# Point mutations in a minibinder against a Leptospirillum DsrE family protein

The target is a DsrE family protein from Leptospirillum. Its binding site spans helices, strands and loops, and presents aromatic, aliphatic and charged side chains.

Target sequence: MSQKHVFVVYSGESEASRVYHALVYARQAHRRGDESRLFFAGAGSYWPEVLDGDHPVMGDLFKELKDSGVIEGVTKNCAVAYGRDAATEKILPLVSGPEESKGQIDLLDYADRSYKIWIY

The starting design is a 63-residue minibinder with two helices joined by a loop.

Starting sequence: SSEEEARELKRELDRLMDMMSDLYEEIKANGGKTSPAAARKEQDIHRQFDALLERIWQFKQRQ

Folding the sequences together gives this model.
């Protein structure tokens, strides 16, 4: 039975190594036939604008994950808070969790649905 | 009990979500820029998240 993974990338500009590993493991899960979902949130809202295009290290990786649908989007409240909502909306969906989590991703719902949750 | 532990884990998650929401409002009020103090707060929240998610995972495995 395939596994289910959700990756939430909170790491910002100064933690590029963590972001790289999150993207690599999300791709590994996807390529082996597991369900793989990834969100950018918090300071991680920095990355979609930076990675879209010709980023020398992660650009191709980001494009593969975006094109395959693994990257679900960026939390809207975080993109707004960091001033990146307009640029990000051109690249990825801005997503909102339920009001009970103040628009943040509903991690307990993912856990209830047997997702392994990875925070980067 | 199992029910008490689940409620405690939910309360801790709710508290972290509130702390994150407060942090994001602070960053928004600062024009999207993260002060050194806000960055330290964010790192602390991430550490608490890591610890809490490990506890939630272990709890779910016992169910």
């Amino acid at each position: 039975m395939s596994q289910k993974h959700v990756f939430v990338v909170y790491s910002g500009e100064s933690e590029a190594s963590r972001v790289y590993h999150a993207l690599v493991y999300a791709r590994q899960a996807h390529r082996r036939g597991d369900e793989s979902r990834l969100f950018f949130a918090g300071a991680g809202s920095y990355w979609p604008e930076v990675l879209d295009g010709d980023h020398p290290v992660m650009g191709d990786l980001f494009k593969e994950l975006k094109d395959s649908g693994v990257i679900e989007g960026v939390t809207k409240n975080c993109a707004v808070a960091y001033g990146r909502d307009a640029a990000t909306e051109k690249i990825l969906p801005l997503v909102s969790g339920p009001e009970e989590s103040k628009g943040q991703i509903d991690l307990l719902d993912y856990a209830d649905r047997s997702y392994k949750i990875w925070i980067y | 009990s199992s029910e008490e532990e689940a409620r405690e884990l939910k309360r801790e998650l709710d508290r972290l979500m509130d702390m994150m929401s407060d942090l994001y409002e602070e960053i928004k009020a600062n024009g999207g820029k993260t002060s050194p103090a806000a960055a330290r707060k964010e790192q602390d929240i991430h550490r608490q998240f890591d610890a809490l998610l490990e506890r939630i995972w272990q709890f779910k495995q016992r169910q």

All structures and binding effects described here come from computation, and none has been measured in an experiment. Each candidate carries one binder mutation and is compared with the parent, meaning the best design up to that point.

## H46V

The H46V variant is predicted to gain a large amount of affinity for the target. The starting design cannot be placed reliably on the target, whereas this candidate adopts a defined position, with V46 in helix 2 resting against target Y10. A compact hydrophobic side chain plausibly suits the tyrosine ring better than a larger, polar histidine does. The candidate becomes the parent.

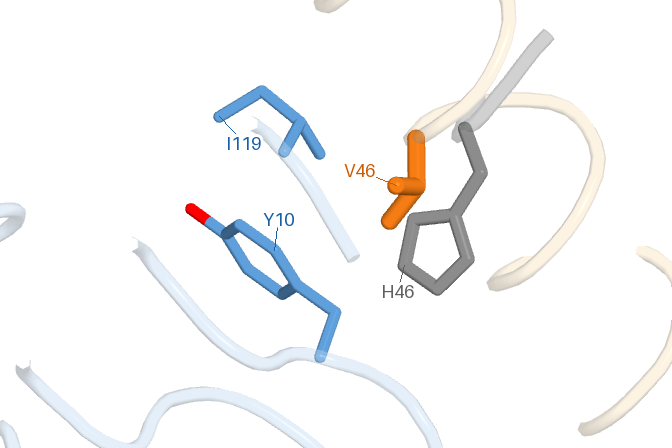
H46V is shown with target Y10 and I119, with the old side chain in gray, the new one in orange and target residues in blue. Here and below, any dashes link polar atoms that lie close in one sampled model; the text follows the consensus of the predictions, so the two can differ.

## K28L

K28L is a probable impairment to modelled binding. Lysine and leucine at this helix 1 position both lie against target V80 and A81, and the candidate adds contacts from binder M20 to target Q104 and from binder I27 to target A81. These additions do not explain the decline, and they show that a design can touch more of the target yet fare worse. The parent keeps K28.

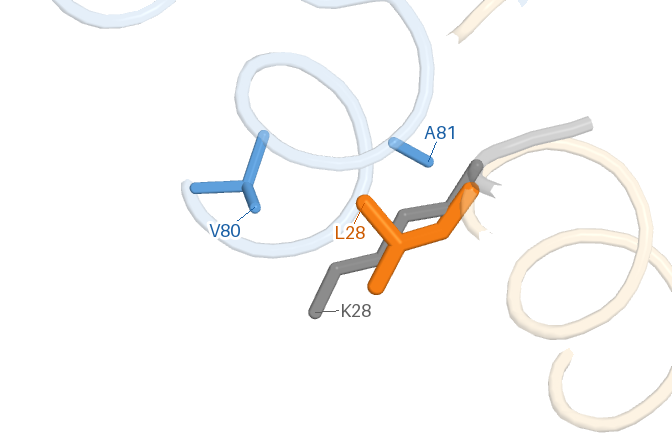
K28L is shown beside target V80 and A81.

## D18N

Predicted affinity for the D18N variant stays about the same. D18 in helix 1 forms a salt bridge with target K102, while the uncharged asparagine only grazes that lysine. The ion pair appears to contribute little overall, as is common when water competes for both charges. The mutation is not carried forward.

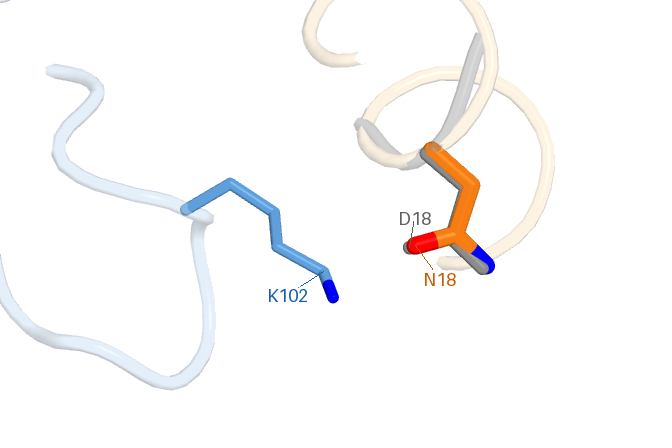
D18N is shown beside target K102.

## I27V

Binding after I27V is predicted to be weaker. Valine, one carbon smaller than isoleucine, preserves the contact from helix 1 to target Y82. Elsewhere, however, binder E42 loses its packing against target G42, and binder L53 parts from target L107. The extra bulk of isoleucine may help seat the binder so that helix 2 also meets the target. I27 is retained.

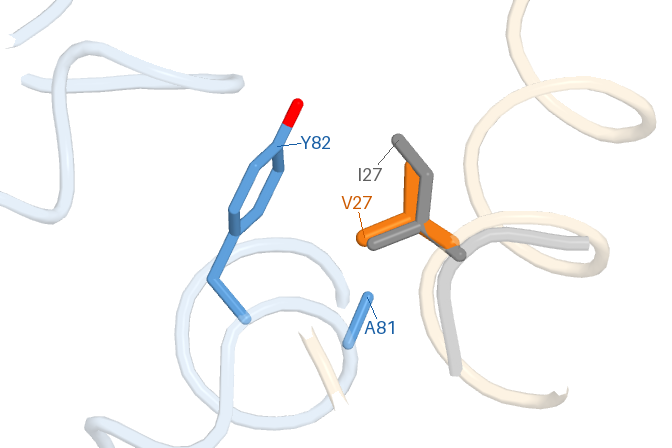
I27V is shown with target A81 and Y82.

## Y24S

Grafting Y24S onto the parent greatly loosens its predicted grip on the target. Y24 projects from helix 1 against target G42, C78 and Y82, and with serine in its place the binder has no dependable placement. Serine retains a hydroxyl but lacks the ring, which suggests that covering this patch requires a broad side chain. The mutation is discarded.

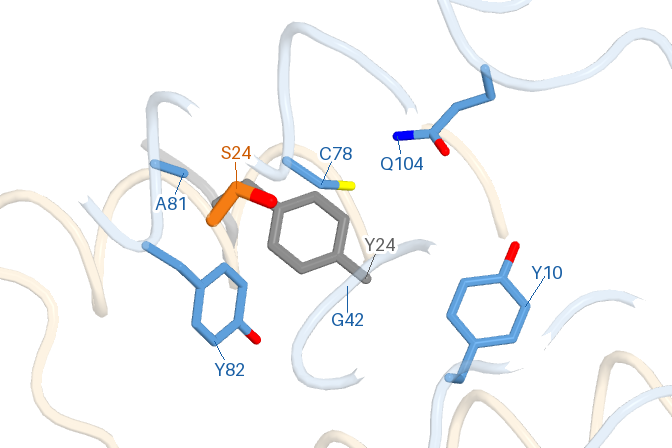
Y24S is shown among target Y10, G42, C78, A81, Y82 and Q104.

## V46I

For predicted binding to the target, V46I is detrimental. Isoleucine meets target Y10 as valine does, but binder E42, about one turn away along helix 2, no longer lies against target G42. The added carbon may shift the helix slightly in this parent, although the contacts do not establish a cause. The parent keeps V46.

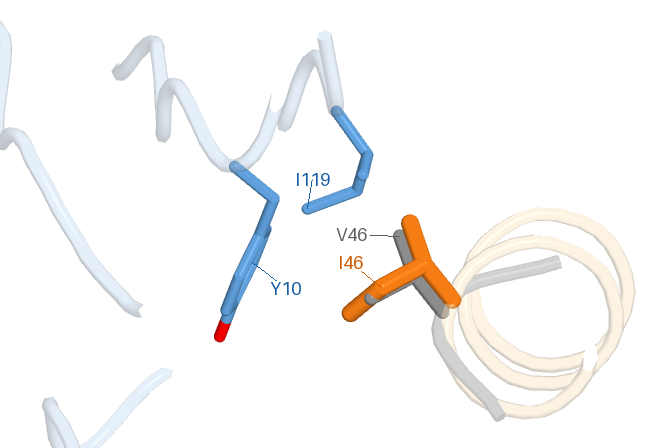
V46I is shown with target Y10 and I119.

## T34W

The T34W variant is expected to lose much of its affinity for the target. T34 sits in the binder's connecting loop and leans on target Y82, whereas the tryptophan candidate yields no reliable bound arrangement. The indole may be too large for the space between loop and target, even with an aromatic partner nearby. T34 stays in place.

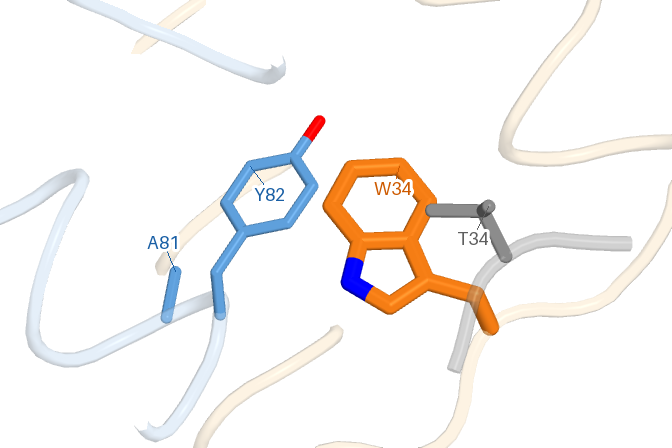
T34W is shown beside target A81 and Y82.

## M17T

M17T is a probable large improvement in modelled binding. M17 in helix 1 lies against target S101 and Q104. Threonine keeps the S101 contact and engages Q104 through a backbone hydrogen bond. Elsewhere, binder K60 comes to rest against target D112, while binder F49 loses contact with target Y10.

A short polar residue may fit this polar target loop more closely than a long methionine can, though the shifts elsewhere could also contribute. The parent is now H46V/M17T.

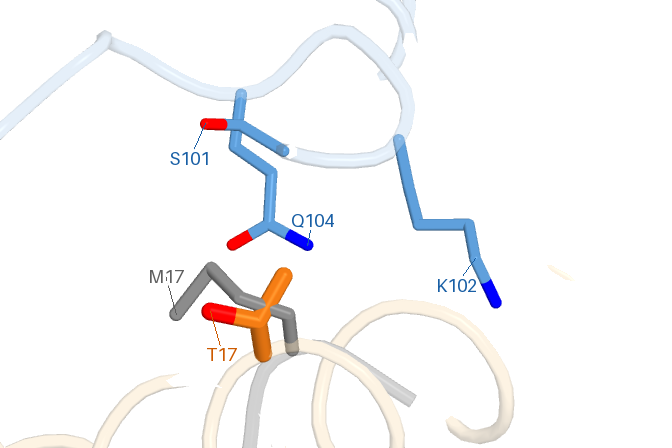
M17T is shown with target S101, K102 and Q104.

## G32A

Predicted affinity for the G32A variant is essentially unchanged. G32 in the binder loop only brushes target A81 and Y82. The alanine methyl group makes firmer contact with Y82, but binder T34 loses its own contact with that ring. One loop contact seems to substitute for the other, and the mutation is not adopted.

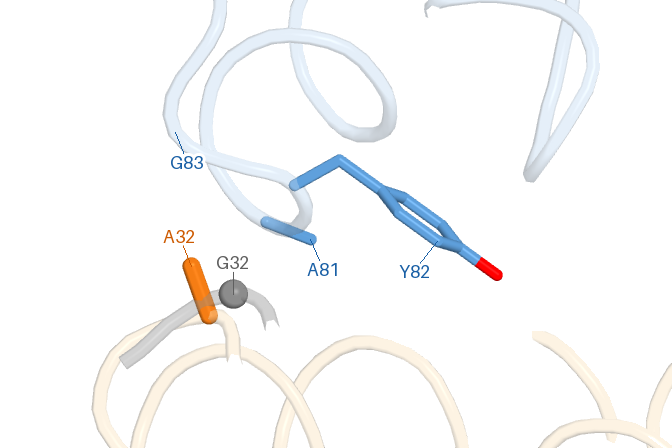
G32A is shown with target A81, Y82 and G83.

## Y24H

Computed binding after Y24H is about the same. The tyrosine sits snugly against target G42, C78 and Y82, while histidine makes only light contact with these residues and target A81. Set beside the large loss with serine in the earlier parent, this suggests that a flat ring at binder position 24 matters more than tyrosine specifically. The parent retains Y24.

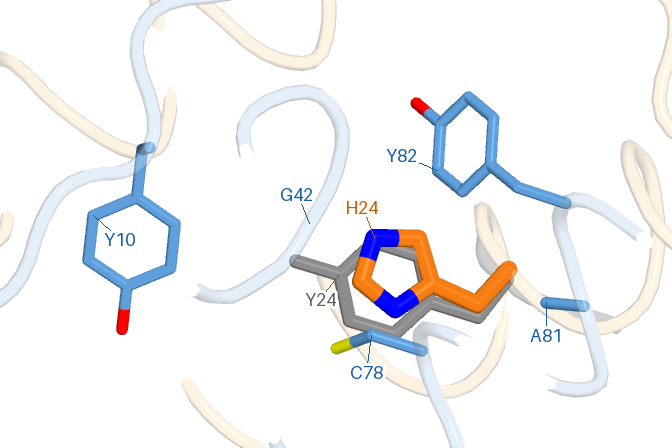
Y24H is shown among target Y10, G42, C78, A81 and Y82.

## F49L

Introducing F49L into the parent improves its predicted grip on the target. F49 in helix 2 contacts target L107, whereas leucine reaches both L107 and target Y10, restoring a contact that this position lost with M17T. The smaller, branched side chain remains hydrophobic and probably fits between the two residues more easily than a rigid phenyl ring. The parent becomes H46V/M17T/F49L.

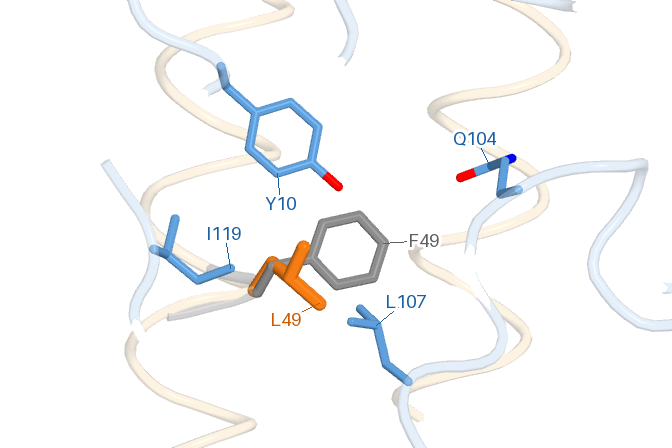
F49L is shown with target Y10, Q104, L107 and I119.

## Q43H

For binding to the target, Q43H is predicted to be neutral. Glutamine and histidine at this helix 2 position each make only glancing contact with target E15. The position appears to lie at the edge of the interface, where exchanging one polar residue for another has little consequence. Q43 is kept.

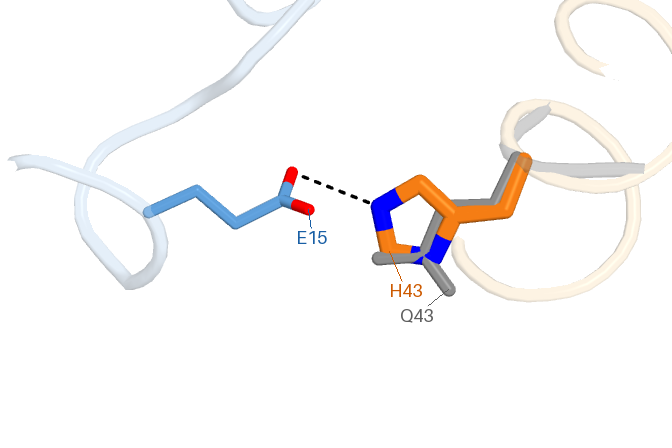
Q43H is shown beside target E15.

## S21T

The S21T variant is expected to keep roughly the affinity of the parent. Threonine maintains the contact that serine makes from helix 1 to target K102 and adds a hydrogen bond to target Q104. That bond may do little more than replace bonds that both groups would otherwise make with water. The parent is unchanged.

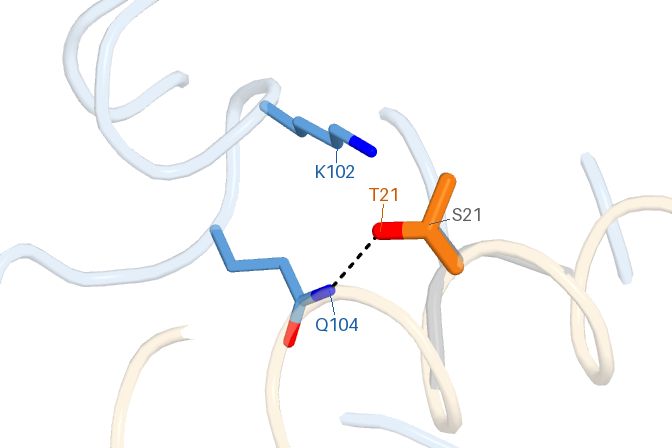
S21T is shown with target K102 and Q104.

## L53K

L53K is a probable wash for modelled binding. L53 in helix 2 nestles against target L107, I117 and I119, of which lysine retains only I117. Binder L49 also loses target L107, and the salt bridge from binder E54 to target K116 disappears. In exchange, binder L13 meets target L107 and binder I56 meets target L108. This redistribution of hydrophobic contact may offset the losses. The parent keeps L53.

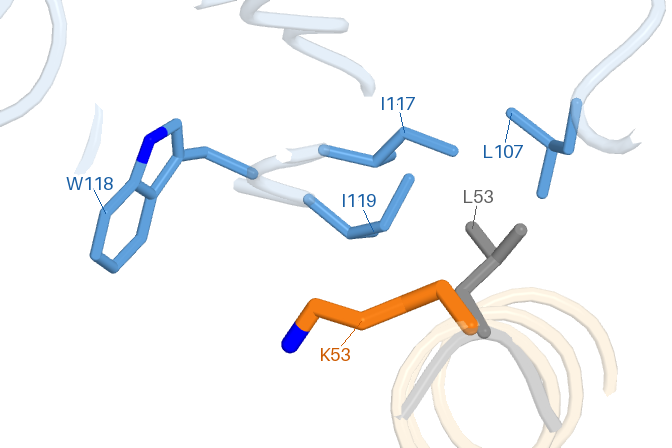
L53K is shown with target L107, I117, W118 and I119.

## V46I in the H46V/M17T/F49L parent

Predicted affinity for the V46I variant stays about level in this parent. As before, either side chain contacts target Y10, and isoleucine costs binder E42 its packing against target G42. The same contact change accompanied a decline earlier, so it cannot by itself explain both outcomes. M17T and F49L may make the extra carbon easier to accommodate, but their roles are not separated. V46 remains.

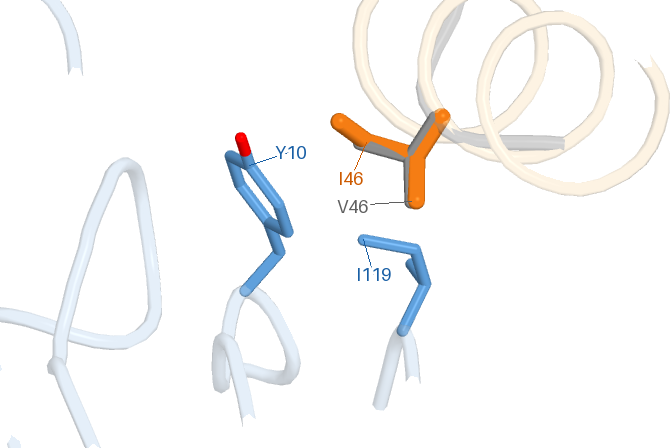
V46I is shown beside target Y10 and I119.

## E54A

Binding after E54A is predicted to be much the same. E54 in helix 2 forms a salt bridge with target K116, and alanine makes no consistent contact with the target. As with binder D18, an ion pair that is visible in the model seems to supply little net stabilization. The mutation is not carried forward.

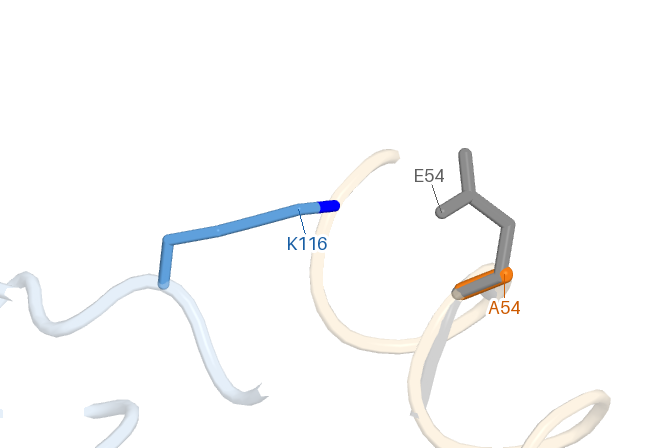
E54A is shown beside target K116.

## L49W

Placing L49W in the parent sharply loosens its modelled grip on the target. Leucine fits against target Y10 and L107, whereas tryptophan only skims these residues and target Q104 and I119. Binder K10 loses target L108, while new contacts join binder T17 to target K102 and binder I56 to target L108. With leucine ahead of both phenylalanine and tryptophan, the likely explanation is a hydrophobic space too confined for large rings. L49 is retained.

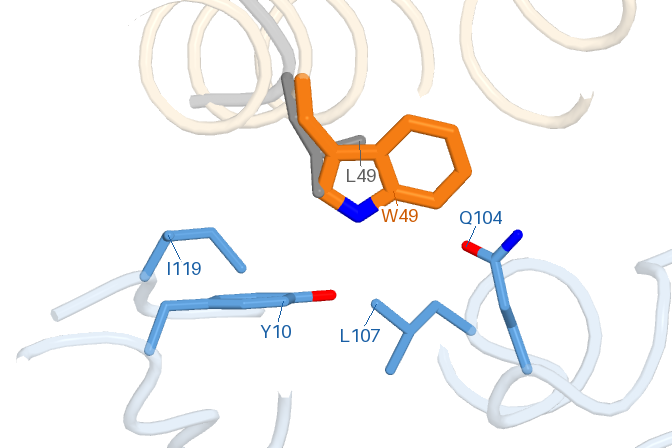
L49W is shown with target Y10, Q104, L107 and I119.

## E42D

For predicted binding, E42D is approximately neutral. E42 in helix 2 lies against target G42 and A43 and forms hydrogen bonds to the A43 backbone and to target Y82. The shorter aspartate makes only faint contact with A43 and Y82, and binder T34 also loses Y82. The contacts do not explain why these losses are tolerated, although the negative charge is preserved. The parent keeps E42.

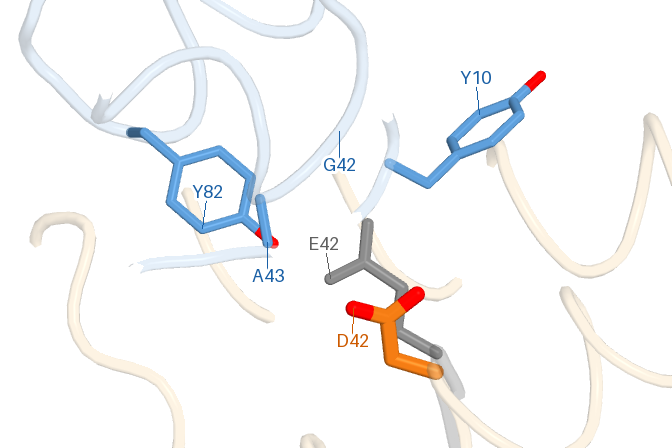
Binder E42D is shown with target Y10, G42, A43 and Y82.

## E42T

The E42T variant is predicted to lose a great deal of affinity for the target. Where glutamate engages target G42, A43 and Y82, threonine leaves the binder without a trustworthy bound position. Because aspartate is tolerated without the original hydrogen bonds, the carboxylate may matter more than its exact contacts. Threonine's lower preference for helices could also contribute. The mutation is discarded.

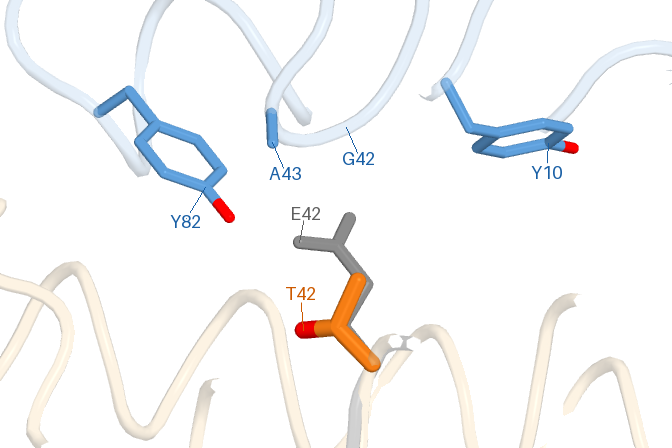
Binder E42T is overlaid on the parent's pose, with target Y10, G42, A43 and Y82.

## The H46V/M17T/F49L design

The best design overall is H46V/M17T/F49L. Its predicted binding is far better than that of the starting design, and its interface is modelled with confidence.

Final sequence: SSEEEARELKRELDRLTDMMSDLYEEIKANGGKTSPAAARKEQDIVRQLDALLERIWQFKQRQ

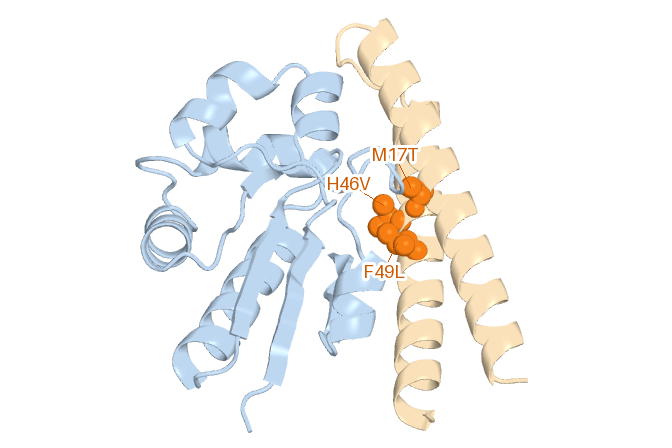
The whole final complex is shown with the target in pale blue, the binder in pale orange and the side chains changed by H46V/M17T/F49L as orange spheres.

## What the target wants from a binder

The predictions favor modestly sized aliphatic side chains on helix 2, with binder V46 against target Y10 and binder L49 against target Y10 and L107. Isoleucine at position 46 is at best equivalent to valine. On helix 1, they favor threonine over methionine at position 17, beside target S101 and Q104.

Around target Y82, the predictions favor a ring at binder position 24, either tyrosine or histidine, and an acidic residue at binder position 42, either glutamate or aspartate. Nearby, binder I27 is preferred to valine and K28 to leucine.

The binder's salt bridges from D18 and E54 appear individually dispensable, and positions 21, 32, 43 and 53 each accept the one substitution examined without predicted gain. The binder residues most strongly disfavored are histidine at 46, serine at 24, threonine at 42, and bulky tryptophan at either 34 or 49.